# Binding a glutamate synthase sequence, side chain by side chain

The target is a protein from Alphaproteobacteria annotated as glutamate synthase, possibly a single domain of it. Its binding site is largely helical, with contributions from strands and loops, and mixes hydrophobic and charged side chains.

Target sequence: MQTFRKVASMLKKIVAVALVTGLWAGTANAGAVDTKALMMEGKGLIKGFATELVGELKKSMKSGGPIAAIGVCNTKAMPITDKHTAQATGWTIKRSSHKLRNADNKPDTFEARAIKEFQARQANGESAKKMVMTMVTIEDGKKTFRMVKAIPTGKPCLACHGSDIKPEVAAKLDSLYPNDKARGFKMGEMRGIFSLKKEL

Our starting point is a helical minibinder of 74 residues: DDDDELEEFLDIYTPEKLLEILENMEEIFEIFQLVIEMDDDDDDDDDDKKIMREMEEIMKFFYDRFEKKIKKRQ

Folding the sequences together gives this model.
């Protein structure tokens, strides 16, 4: 009797892990959830807010050049994100990382597991540019769709986040962010995820 | 010269503020890269590539100005 309860507990954890790896894409039909439709809706959300943000940047470059574009980067990124979240009804979007400079980007339990899975896939040769994961979970008693997309490290980010940060820059980062872990990334290496969530 | 005007504008910012703006620019850059990667068009959008180059150039100017400011304090 005790052995069967332990096996049942382990099976629940194994099922959750298998769903995270995408091995259960054809078997994740719990509660008649159309995960393909939800994934397409989530991709549309990312594209919608990114298109608006880029549109604001383009307008600023045309009207006021680089100085006006800085204004968009300094002040408008979060308000545009909030607008698209409200328009998406029931979706949230968050940026998270396993190596933090900004504590606001701390991953939750699901995001941390997804990051570990993506790290393993990248270590096995998979490109971060193409890494996406979807899963249906139970969170606070509610069925929840989760979607995560890996963020690869871009070339302009290496100066402050790479493996060859100039010593004077590193010293300044240490001073400003004494707990900073957002360093040592290589170009193309995953430095975090976009995390989308919708209660079903 | 647009470079001289941008450098003069950035002189009013502390190194701490320059880093904050750089991190916001990184987020926008990453989001824009996702839009490009999610589109399956077989033709390059010249406007999108131009904006990517302009963002990279602005980020470089911020970094160079930030580096210059922290070196002056030494």

All structures and binding effects here are computed predictions, not laboratory measurements. Every substitution is in the binder, and each mutant is compared with the parent sequence, the best design so far.

## Along binder helix 2

Q: After F9I/E23D, does predicted binding go down?

A: No, it stays level, and we keep the parent sequence. Binder I9 still meets target I67 but loses target I70, while the shorter D23 gives up a salt bridge to target R101. Both contacts appear dispensable.

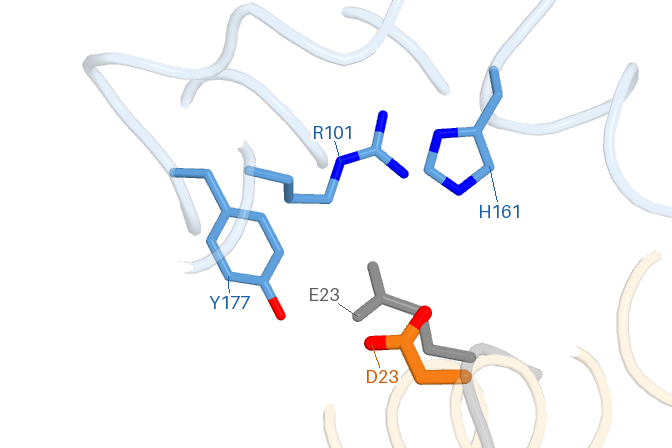
E23D near target R101, H161 and Y177, with the old side chain gray, the new one orange and target residues blue. The close-ups each come from a single predicted structure, whose polar contacts are dashed; some don't hold up in repeat predictions, and the text doesn't count them.

Q: With I31L/E56R, is the binder predicted to attach better?

A: No, about as before, so neither is kept. Leucine, an isomer of isoleucine, fits against the same target F49, A50 and F194. Position 56 rests against target P156 with either charge, suggesting that charge matters little there.

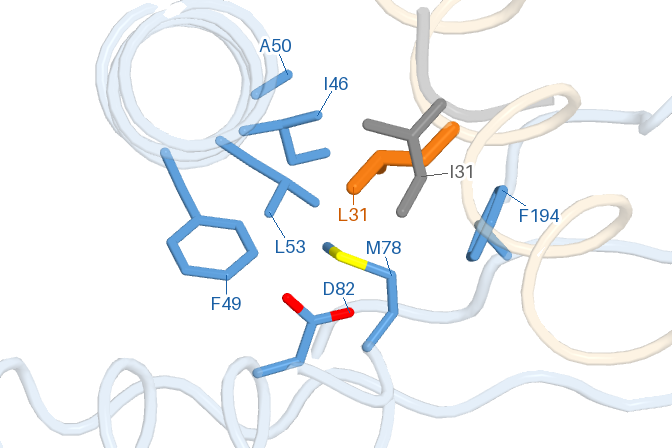
I31L among target F49, A50 and F194.

Q: Is the predicted effect of M38L enhancing, neutral or detrimental?

A: Neutral, and methionine stays. Leucine loses target I46 but still touches target K43 and adds a backbone hydrogen bond to it, perhaps an even trade.

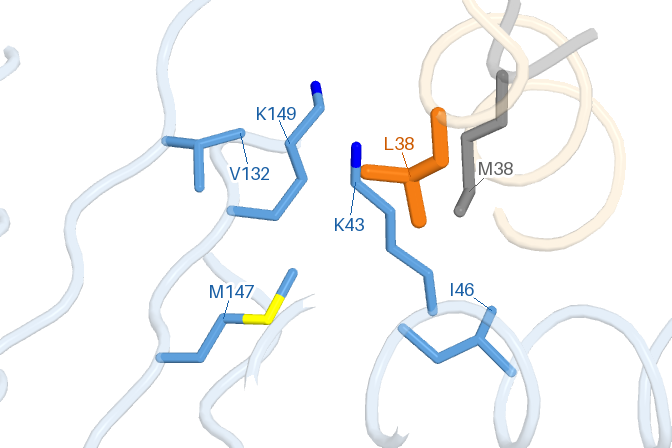
M38L near target K43 and I46.

Q: What does E26D do to computed binding strength?

A: It is unaffected, so glutamate remains. Aspartate preserves the contact with target C157 and the salt bridge to target R191. It loses the hydrogen bond to target H161, but binder E23 picks one up, possibly compensating.

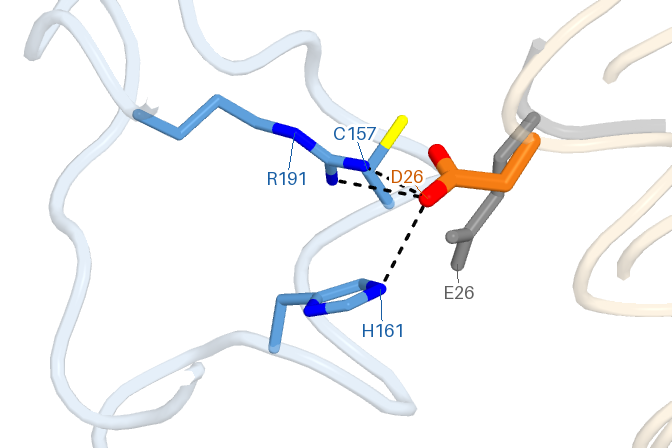
E26D with target C157, H161 and R191.

## The helix 3 edge and the patch around target F194

Q: Is predicted binding enhanced by E67V?

A: Yes, and this mutant becomes the parent sequence. Binder E67 forms a salt bridge with target K166 but also sits near the negative target E168. Valine only grazes those two and target V169. Relief of repulsion plausibly outweighs the lost bridge.

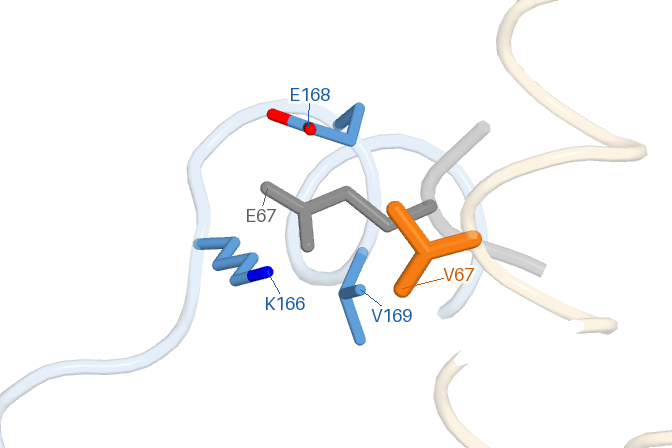
E67V near target K166, E168 and V169.

Q: Does modelled binding fall with E30W/M38D?

A: Yes, it falls, and the pair is dropped. In the parent sequence, binder E30 bridges target R95 and R191, while binder M38 lies against target K43, M147 and K149. Tryptophan cannot form those bridges, and aspartate offers little hydrophobic surface. Either could be responsible, and the mutant's pose is too uncertain to tell us more.

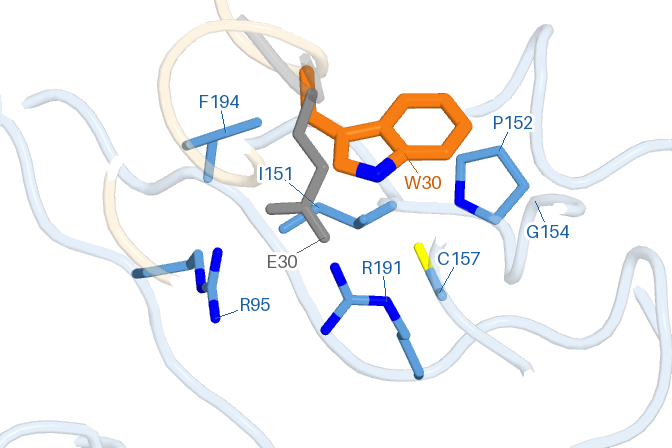
E30W with target R95, I151, R191 and F194.

Q: Should we expect better attachment from I31V?

A: No, about as before, so isoleucine stays. Valine is one carbon smaller yet still reaches target A50 and F194.

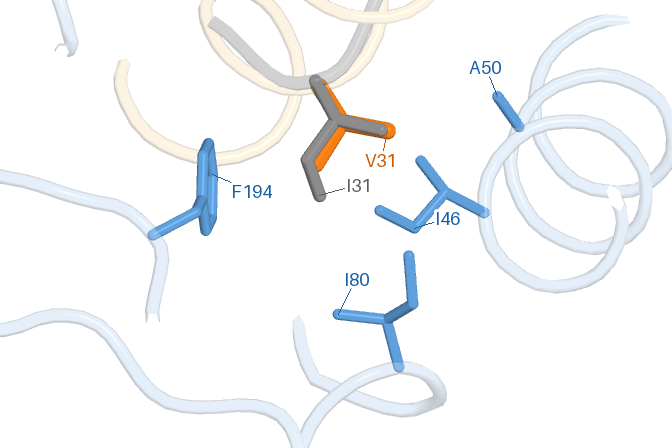
I31V near target A50 and F194.

Q: How would you classify the predicted effect of L34D/V67T?

A: Detrimental, so both are discarded. Binder D34 gains a salt bridge to target K149, but loses target I46 and places a charge against target F194. Binder T67 settles against target K166 and V169. Burying a carboxylate is a plausible cost, though we cannot separate the two substitutions.

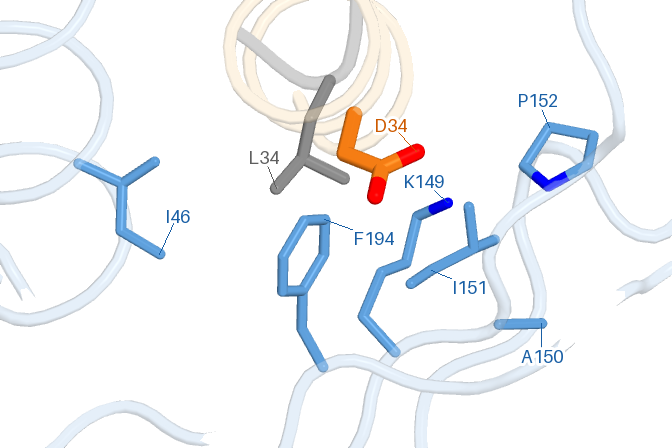
L34D among target I46, K149 and F194.

## Where binder helices 2 and 3 meet the target

Q: What is the computed impact of F29Y/E54M?

A: Binding strength increases, and both enter the parent sequence. Binder Y29 rests against target P156, as phenylalanine does. Binder E54 has no lasting partner, whereas methionine reaches target K58 and M61. That added hydrophobic contact may explain the gain, but neither substitution is tested alone.

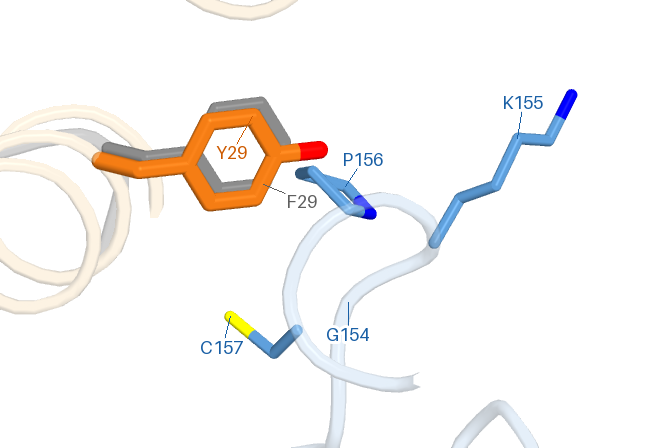
F29Y beside target K155, P156 and C157.

Q: Does K60E/F66L enhance predicted binding?

A: No, it is diminished, and we keep neither. Position 60 has no stable target partner with either charge, and binder L66 actually meets target V169 more closely than phenylalanine. Elsewhere, binder P15, M25 and Q33 lose contacts while others form. The local contacts do not explain the decline.

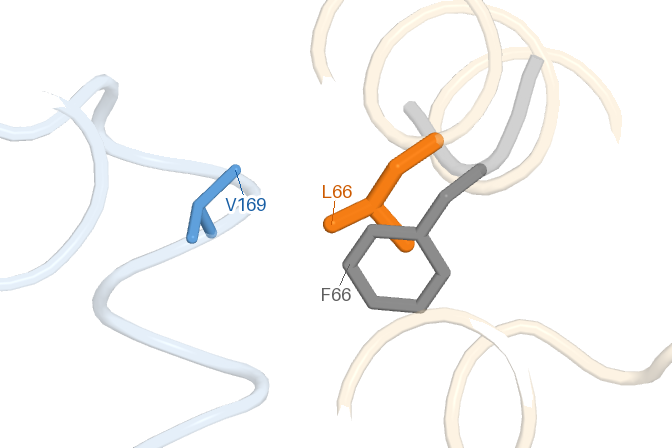
F66L beside target V169.

Q: After I31V/L34V, is binding expected to drop?

A: No, it stays level, and the parent sequence stands. Binder V31 retains target F49, A50 and F194. Binder V34 loses target I46 but holds target K149 and F194. The patch seems to accept smaller hydrophobic side chains.

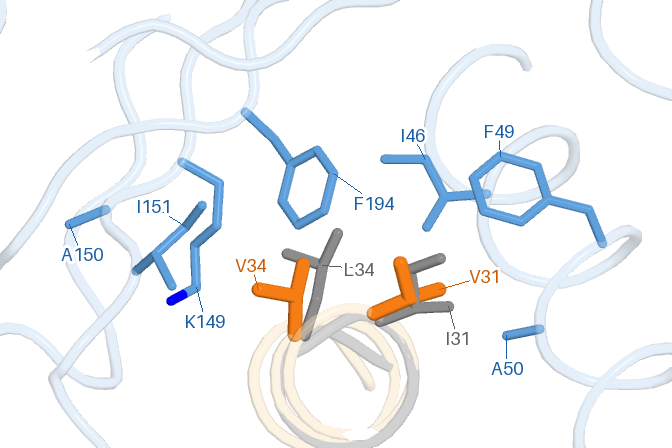
I31V/L34V among target I46, F49, A50, K149 and F194.

Q: Does F9L/I31M/M54Y attach better in the prediction?

A: No, less well, so all three are dropped. Binder L9 moves from target I70 to target I67, and binder Y54 keeps target K58 and M61. Binder M31 leaves target F49, A50 and F194 for target I46 and I80. Since leucine and valine both stay in that patch, this displacement is a suspect, though unproven.

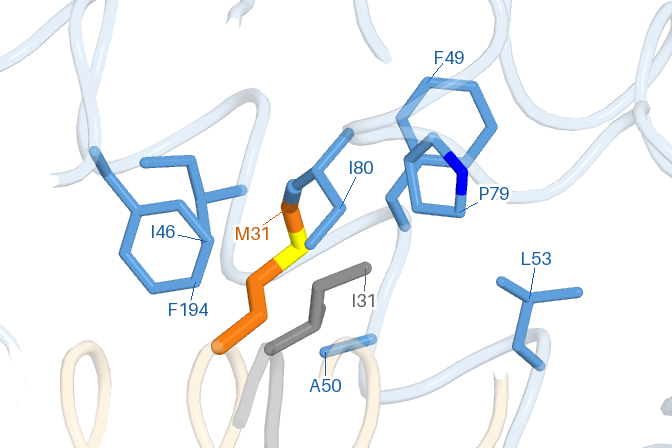
I31M with target I46, F49, A50, I80 and F194.

Q: Is L22E/E26G/F62M predicted to be enhancing, neutral or detrimental?

A: Neutral, and none is kept. Position 22 trades a faint touch with target C160 for one with target P156, and binder M62 preserves contact with target I70. Glycine at 26 loses the hydrogen bond to target H161 and only brushes target C157, so that bond again appears dispensable.

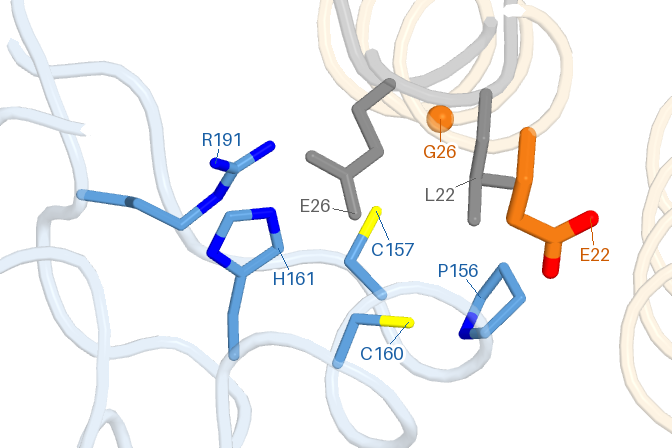
E26G/L22E near target P156, C157, C160 and H161.

## The polar rim and neighbouring side chains

Q: How does K17E/I70M affect modelled binding strength?

A: It decreases sharply, and the parent sequence stands. Binder K17 hydrogen-bonds to target N74, whereas glutamate loses that bond and touches target M1. Binder M70 keeps target E168 and K172 but loses target V169. Binder N24 also loses its hydrogen bond to the backbone of target C73. The broken polar anchors may matter, but either substitution could drive the loss.

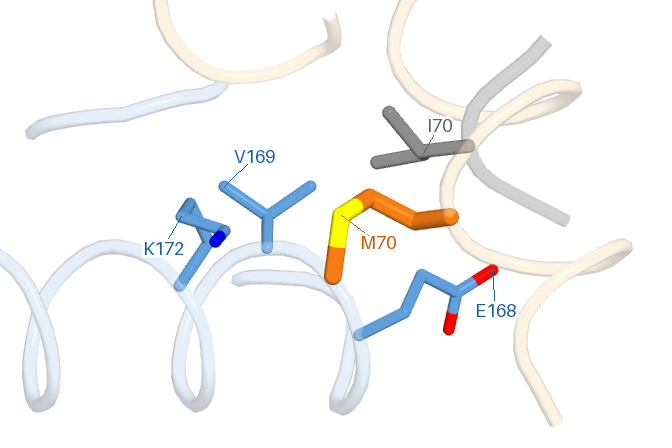
I70M near target E168, V169 and K172.

Q: Is binding predicted to be enhanced by I28V/L34A/E37D?

A: Yes, and all three are carried forward. Binder V28 loosens contact with target C73 and A77, and binder A34 keeps only target F194. Binder D37 retains the salt bridge to target K149 and adds a backbone hydrogen bond with target K130. Three shorter side chains may let the helix seat better, though none earns individual credit.

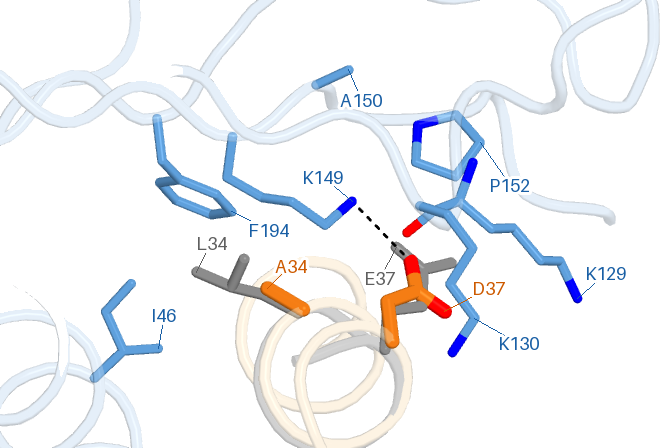
E37D/L34A among target K129, K130, K149 and F194.

Q: Does computed binding go down with L19F/D39E?

A: Yes, it goes down, and both are dropped. Binder F19 adds target V169 to leucine's partners, target K172, L173 and L176. Binder E39 gains a salt bridge to target K47. However, binder L22 loses target C160, and binder F32 loses target A50 and L53. Local gains may come at the cost of fit elsewhere.

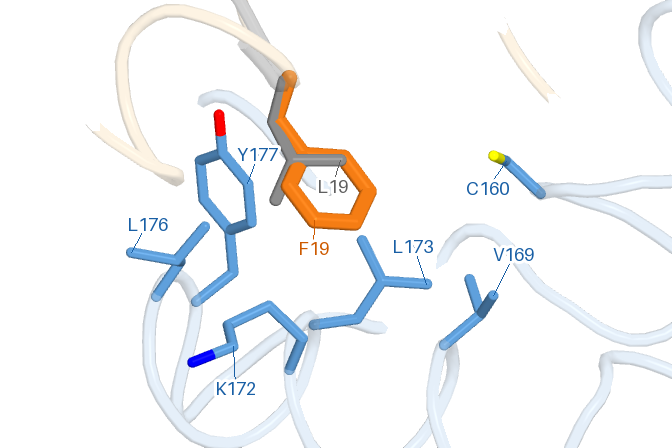
L19F among target V169, K172, L173 and L176.

Q: With E27Q/V67A, is the binder expected to attach better?

A: Yes, and both are kept. Binder E27 touches target R95 without a salt bridge. Glutamine hydrogen-bonds to it, including through the backbone, and also reaches target M78. Binder A67 only skims target K166, E168 and V169, while binder Y63 gains a hydrogen bond to the backbone of target A159. Either substitution may contribute.

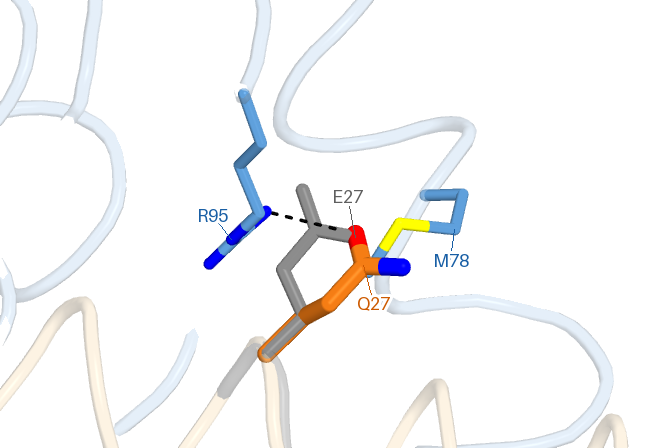
E27Q with target M78 and R95.

## What this target wants

The best design carries E27Q/I28V/F29Y/L34A/E37D/E54M/E67A. It has a confidently modelled interface and is predicted to bind far better than the start.

Final sequence: DDDDELEEFLDIYTPEKLLEILENMEQVYEIFQAVIDMDDDDDDDDDDKKIMRMMEEIMKFFYDRFAKKIKKRQ

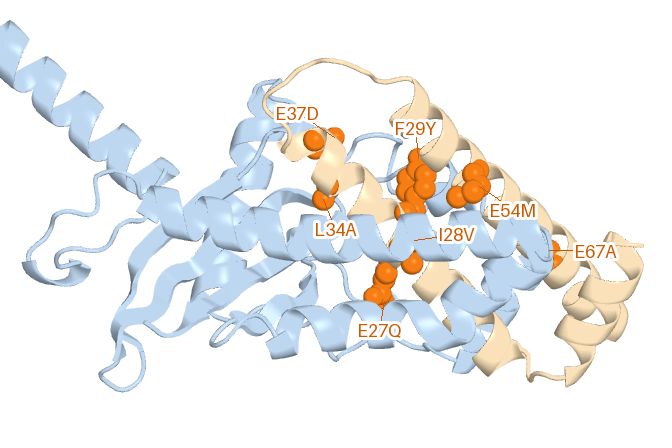
The final complex, with the target pale blue, the binder pale orange and side chains that differ from the start as orange spheres.

The predictions favor a hydrophobic face on binder helix 2: isoleucine, leucine or valine at 31 against target F49, A50 and F194, phenylalanine at 32, and a small nonpolar residue at 34. On helix 3, the favored design places binder M54 against target M61 and binder I70 against target V169.

Around these, it keeps well-matched polar groups: binder K17 for target N74, binder N24 for the backbone of target C73, binder Q27 for target R95, binder E30 for target R95 and R191, and binder D37 for target K149. The clearest single lesson is binder position 67, where the predictions favor a small, uncharged side chain over glutamate beside target E168.

They lean against K17E/I70M most strongly, and against tryptophan at 30, methionine at 31, aspartate at 34 or 38, and phenylalanine at 19, although each appears only in combination. An extra salt bridge is no guarantee of better predicted binding if the surrounding fit suffers.